Mutating a minibinder against a HutD/Ves family protein

The target was a HutD/Ves family protein from Burkholderiales.

Target sequence, possibly a single domain: MQQLSTCDVAPVPWRNGGGLTRELLAWPSPQAWCCRLSVADIGSDGPFSAFPGVVRHFVVLDGDGVVLDFAGRKVEQRPGDAPLVFDGATAPGCRLLGGPVRDLNLMCRGGHGALRPVEGAWRPPHRGLAGLFTRVSGTWRAGADVLALPAQTLLTADPVDGTPWTFEPDAPTALSGWWFSHALSPEDTH

Starting binder sequence: SYDDLTPAERDAKIDELTYLASKLHFLLKALEKAGAPKEAIEAVRKAFQETEAKAEYLMKDIEDF

Structure prediction before any mutation:
């Protein structure tokens, strides 16, 4: 079981100076990841990087939102919107709707990832990676395991077969965080 | 040579190498849990590290956003 808060990760500036990225997870390693979870701060307009072979899951955590431009098809993303899932080979343009935006990205090669809002108990997949990214502080439970988590914190744990996970926010909210998962192959999701 | 790959060939090689790294990672964990001989563990760790180096080389110019 591993816990990593966004504020404890050193940011890496983009080459163009338009933002910062904090890598919270790169599995199996930063050098050869097939599953990556990051928090980015977007400070200026500009296109996303292309990641061929990767499916991206995108969430706005904070700020006024963005407009993503997929070759003329514009998609608005704001805090509270469901995760946007798109082909990483398509490097959309990005325009800030107001000031700076913080976002959460899940990137998975082969499209074996999922990012779902916390809505009651969740049964993590039998194999592969499973975790929780908190939007707000709260308490994670899995059987007898209990852990208090700060806001914007990634928890990764090995699933115990059949044991559901819950997350109870410290204060009532419509959206407390996201379950994430990554299967090694389509066969592993069964 | 990795320097001679087309963009499509590079992307396919990255997918291949990251999948191989995932397999080697699980093999390494299984060998360590089973208490396998040190030489076997080190051989798999070396293969994993070589796979990482190849993937890193092909991914070196990708921006983070």
């Amino acid at each position: 079981m591993q816990q990593l808060s966004t504020c404890d990760v050193a940011p890496v500036p983009w080459r163009n100076g338009g933002g910062l990225t904090r890598e919270l997870l790169a599995w199996p390693s930063p050098q050869a990841w097939c599953c990556r979870l990051s928090v980015a701060d977007i400070g200026s307009d500009g296109p996303f990087s292309a990641f061929p072979g990767v499916v991206r899951h995108f969430v706005v955590l904070d700020g006024d939102g963005v407009v993503l431009d997929f070759a003329g098809r514009k998609v608005e993303q704001r805090p509270g919107d469901a995760p946007l899932v798109f082909d990483g080979a398509t490097a959309p343009g990005c325009r800030l709707l107001g000031g700076p935006v913080r976002d959460l990205n899940l990137m998975c090669r082969g499209g074996h990832g999922a990012l779902r809002p916390v809505e009651g108990a969740w049964r993590p997949p039998h194999r592969g990676l499973a975790g929780l990214f908190t939007r707000v502080s709260g308490t994670w439970r899995a059987g007898a395991d209990v852990l208090a988590l700060p806001a914007q914190t990634l928890l990764t744990a090995d699933p115990v077969d059949g044991t559901p996970w819950t997350f109870e926010p410290d204060a009532p909210t419509a959206l407390s965080g996201w379950w994430f998962s990554h299967a090694l192959s389509p066969e592993d999701t069964h | 040579s990795y320097d001679d790959l087309t963009p499509a060939e590079r992307d396919a090689k990255i997918d291949e190498l990251t999948y191989l790294a995932s397999k080697l990672h699980f093999l390494l964990k299984a060998l360590e849990k089973a208490g396998a001989p040190k030489e076997a563990i080190e051989a798999v760790r070396k293969a994993f590290q070589e796979t990482e180096a190849k993937a890193e080389y092909l991914m070196k110019d990708i921006e983070d956003f």

All structures and effects on binding here were computed rather than measured, so they may be mistaken.

The first candidate carried Glu52Arg, in the binder's second helix, and was predicted to be severely damaging. The glutamate had hydrogen-bonded to target Ser29 and rested against Gln31. With arginine, the binder could not be placed reliably on the target. A longer, positive side chain that cannot accept hydrogen bonds probably suited this loop poorly.

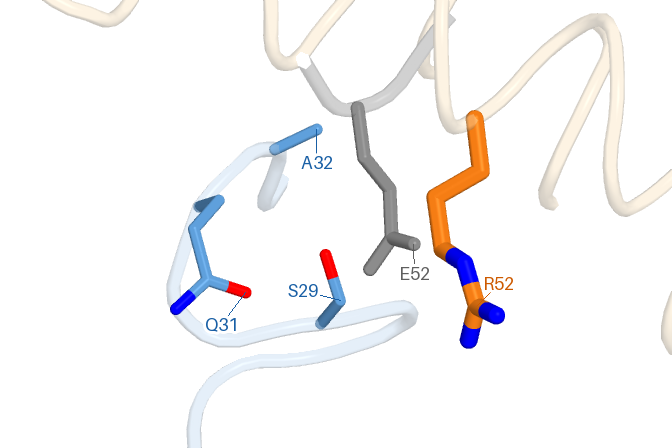
Glu52Arg, with the old side chain in gray, the new one in orange, and target Ser29, Gln31 and Ala32 in blue. The close-ups each come from a single predicted structure, whose polar contacts are dashed; the text goes by what most predictions agree on, which may be fewer bonds.

Ala21Lys, in the first helix of the starting design, was expected to reduce affinity sharply. The alanine had only grazed target Pro28 and Ala32, and the mutant had no dependable binding arrangement. There may have been too little room for lysine.

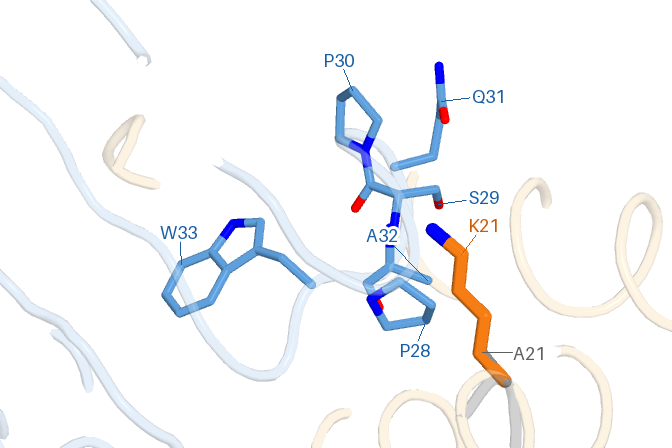
Ala21Lys overlaid on the earlier design's pose, beside the target stretch from Pro28 to Trp33.

Glu63Trp, in the binder's C-terminal tail, was predicted to be highly damaging. The glutamate had packed against target Arg15, formed a salt bridge with it and hydrogen-bonded to its backbone, while its own backbone bonded to target Ser49. Tryptophan cannot supply that charge pairing, which may be why the modelled complex became uncertain.

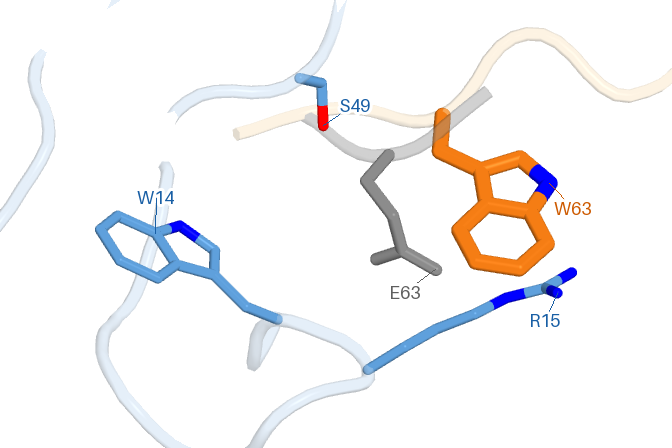
Glu63Trp with target Trp14, Arg15 and Ser49.

Asp15Val, in the first helix, was expected to enhance affinity, and this candidate became the best design so far. It traded a salt bridge with target Arg109 for packing against target Pro52. Binder Ile14 also reached Pro52, and binder Tyr19 gained contact with target Arg109 and a hydrogen bond to the Gly110 backbone. Meanwhile, binder Thr18 and Met59 left target Trp33, and binder Glu56 lost its backbone hydrogen bond with target Gln31. Nonpolar packing around the proline ring plausibly helped outweigh those losses.

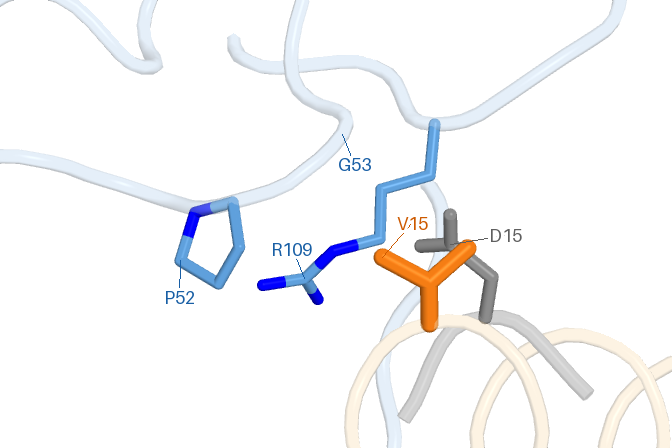
Asp15Val near target Pro52, Gly53 and Arg109.

With Val15 in place, Glu52Asn was predicted to be very damaging. No trustworthy complex emerged to show what replaced the glutamate's contacts with target Ser29 and Gln31. Since both a longer, positive residue and a shorter, neutral one fared badly, this position probably depended on glutamate's reach, its charge, or both.

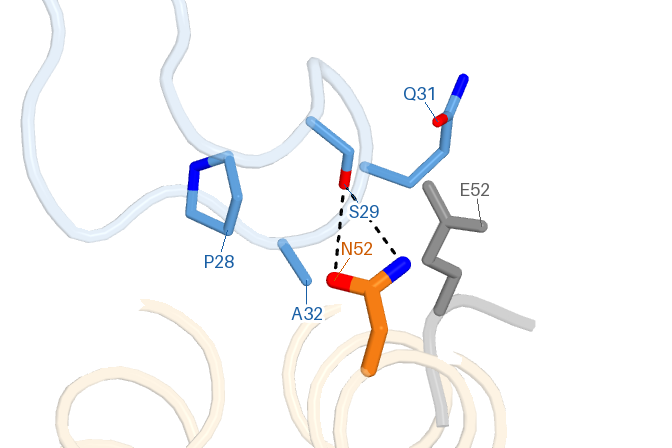
Glu52Asn beside target Pro28, Ser29, Gln31 and Ala32.

For Phe48Trp, in the second helix, the expected result was a large reduction in affinity. The phenylalanine had lain against target Pro28, whereas the mutant's position on the target was unclear. Aromatic rings often pair well with proline, but the larger indole may not have fitted.

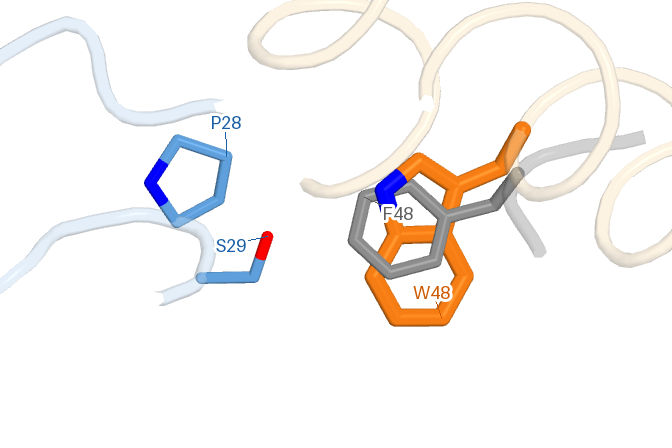
Phe48Trp with target Pro28 and Ser29.

Ala21Phe was predicted to be strongly damaging. Replacing the methyl group that brushed target Pro28 and Ala32 left no convincing bound structure. A hydrophobic ring thus shared the fate of charged lysine, pointing to size as the likely problem.

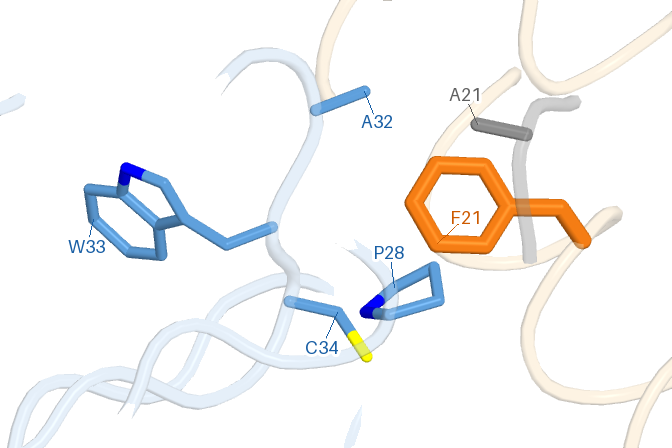
Ala21Phe near target Pro28, Ala32, Trp33 and Cys34.

Asp61Tyr, in the tail, was expected to reduce affinity greatly. The aspartate's backbone had hydrogen-bonded to target Arg15, while tyrosine found no lasting contact. Binder Ile14 and Val15 also left target Pro52, and binder Tyr19 left target Arg109. New contacts from binder Val15 to Arg109 and binder Met59 to target Trp33 apparently did not compensate. The mutation may have shifted how the whole binder sat.

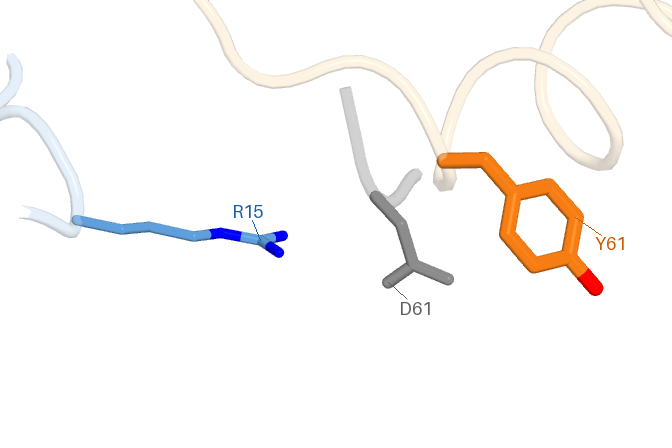
Asp61Tyr alongside target Arg15.

Tyr19Leu, in the first helix, was predicted to be advantageous and joined Val15 in the best design so far. The tyrosine had touched target Cys34, Arg109, Gly110 and Thr189 and hydrogen-bonded to the Gly110 backbone. Leucine kept only Cys34 and Arg109, so the contacts alone did not explain the gain. Perhaps a compact aliphatic group fitted more comfortably against the cysteine and the arginine's hydrocarbon stem.

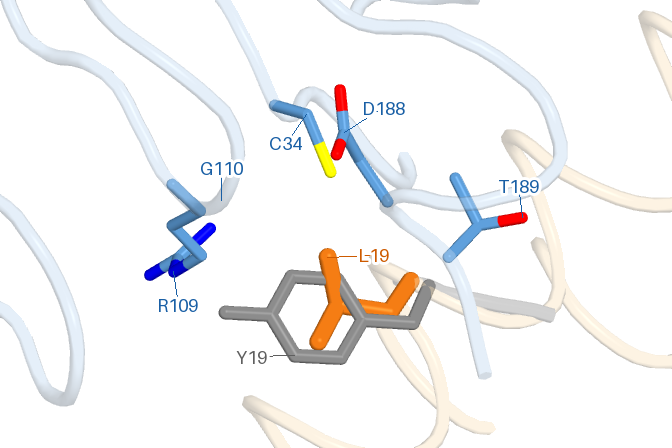
Tyr19Leu among target Cys34, Arg109, Gly110, Asp188 and Thr189.

Asp11Ala, made in the first helix of that double mutant, was expected to reduce affinity and was dropped. Alanine still touched target Pro52, as aspartate had, but binder Val15 slid from Pro52 to Gly53. Target Arg15 also lost a hydrogen bond with the binder's Lys60 backbone and a salt bridge with binder Asp61. These indirect losses may have outweighed new packing of binder Ile14 and Thr18 against target Arg109 and Trp33, respectively.

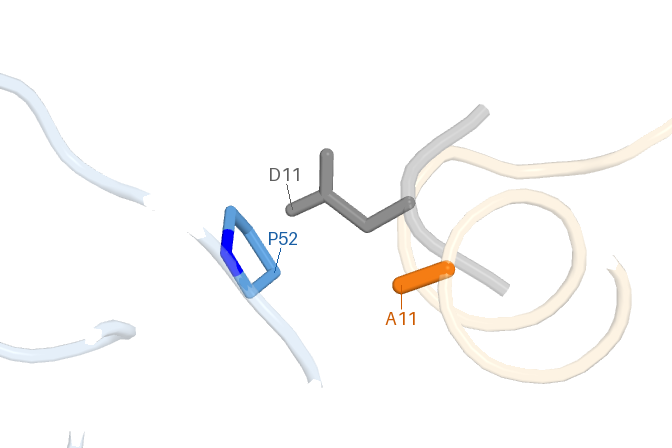
Asp11Ala next to target Pro52.

The next candidate, Leu19Asn, was predicted to be severely damaging. Where leucine had nestled against target Cys34 and Arg109, asparagine scarcely reached the arginine. Binder Val15 lost target Pro52, although binder Ile62 picked it up. Asparagine is roughly leucine's shape but polar, suggesting that this site preferred a hydrophobic side chain.

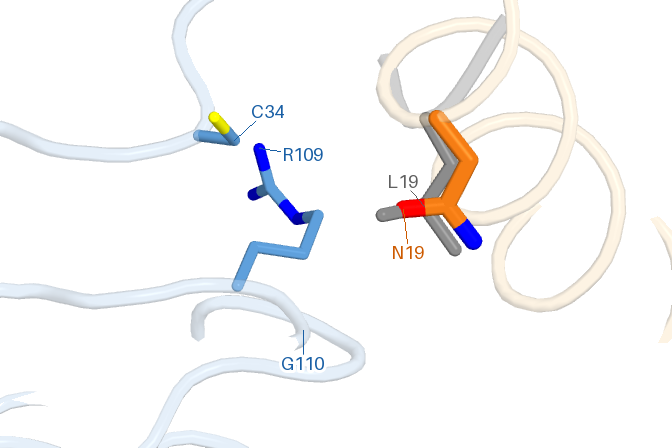
Leu19Asn with target Cys34, Arg109 and Gly110.

Ile62Val, in the tail, was expected to reduce affinity, so isoleucine stayed. Both residues leaned on target Phe51, but valine, a carbon smaller, may have covered the ring less well. The salt bridge between binder Asp61 and target Arg15 also disappeared.

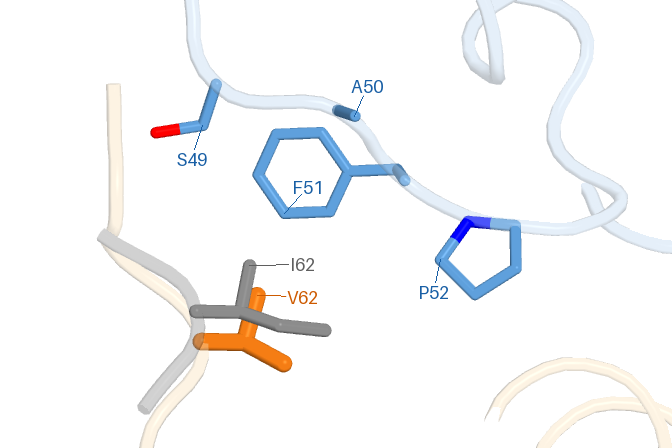
Ile62Val beside target Ser49, Ala50, Phe51 and Pro52.

Phe65His, at the binder's C-terminus, was predicted to be tolerated, with essentially no change, and was not carried forward. Histidine kept the packing against target Trp14 and the backbone pairing with Ser49. It exchanged target Pro47 for Ala40, Ile42 and Phe48, and hydrogen-bonded to Asp103 and, through its backbone, Arg56. Binder Lys23 also met target Asp188. However, binder Asp61 lost its salt bridge with target Arg15, and binder Asp64 its backbone bond to Trp14, so gains and losses may have cancelled.

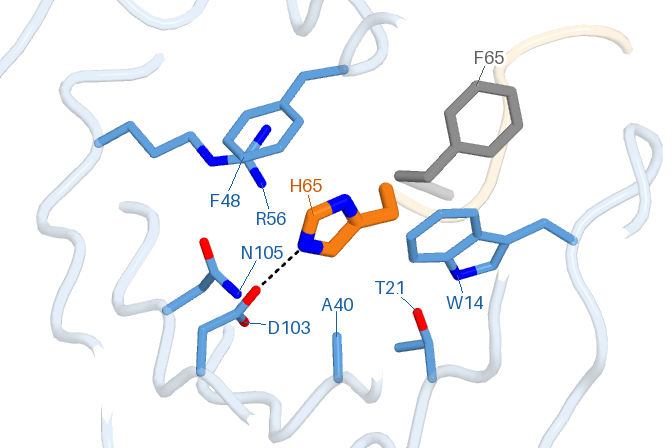
Phe65His among target Trp14, Ala40, Phe48, Arg56 and Asp103.

Ala21Phe came up again, now alongside both Val15 and Leu19, and was expected to reduce affinity drastically. Alanine's light touch on target Pro28 and Ala32 once more gave way to an unreliable complex. The smaller residue at binder position 19 had apparently made no room for the ring.

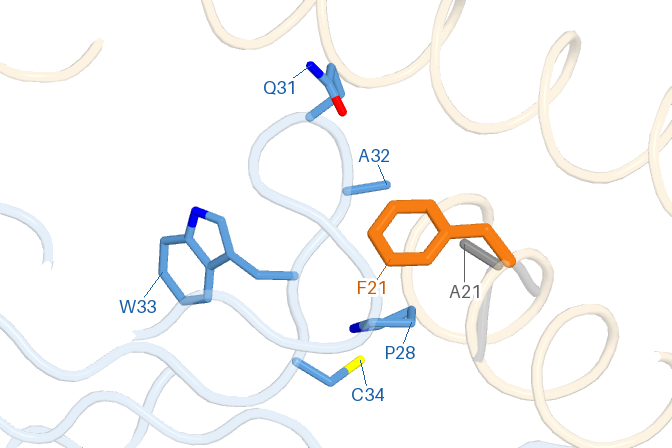
Ala21Phe overlaid on the earlier design's pose, with target Pro28, Gln31, Ala32, Trp33 and Cys34.

Phe26Met, in the first helix, was expected to enhance affinity and was kept. The phenylalanine had contacted target Trp27, Leu184, Ser185 and Pro186, whereas methionine held on to Trp27 and reached Thr189. Binder Ser22 gained packing against target Pro28, and binder Glu52 against target Ala32. The flexible, still hydrophobic side chain may have let both helices settle against that loop.

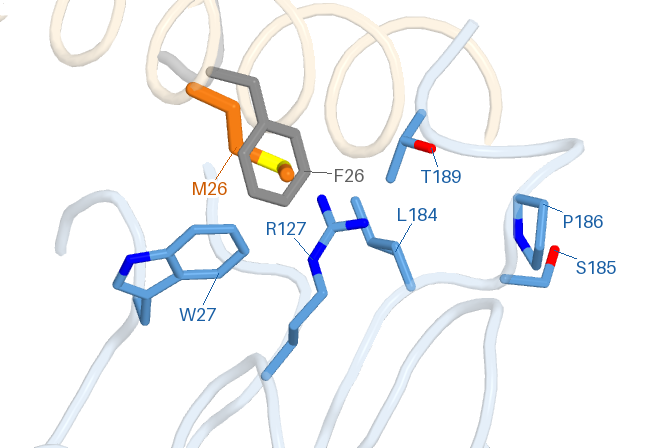
Phe26Met near target Trp27, Leu184, Ser185, Pro186 and Thr189.

The best design overall combined Asp15Val, Tyr19Leu and Phe26Met. Its interface was modelled with confidence, and together the mutations were expected to enhance affinity greatly over the start.

Final binder sequence: SYDDLTPAERDAKIVELTLLASKLHMLLKALEKAGAPKEAIEAVRKAFQETEAKAEYLMKDIEDF

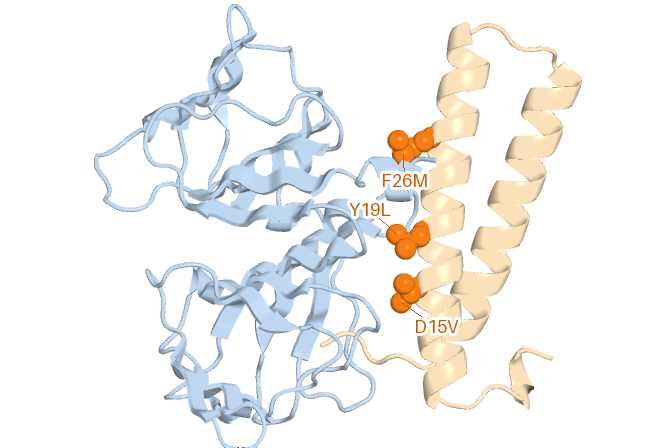
The final complex, with the target in pale blue, the binder in pale orange and the mutated side chains as orange spheres.

For this target, the predictions favored moderately sized hydrophobic side chains along the binder's first helix: Val15 against target Pro52, Leu19 against target Arg109, and Met26 against target Trp27. Binder Ser22 and His25 also covered target Trp27 and Pro28, though neither was varied. Aspartate was preferred to alanine at binder position 11. In the second helix, the predictions favored Phe48 against target Pro28 and Glu52 hydrogen-bonded to target Ser29.

In the tail, they favored a mix of acidic and hydrophobic residues: Asp61 retained, Ile62 on target Phe51, and Glu63 paired with target Arg15. Binder Asp64, never mutated, added a salt bridge with target Arg36. Binder position 65 accepted phenylalanine or histidine, both packing against target Trp14 and pairing with the Ser49 backbone.

The predictions argued most strongly against bulk at binder position 21, tryptophan at 48, polar asparagine at 19, arginine or asparagine at 52, and large aromatics in place of the acids at 61 and 63.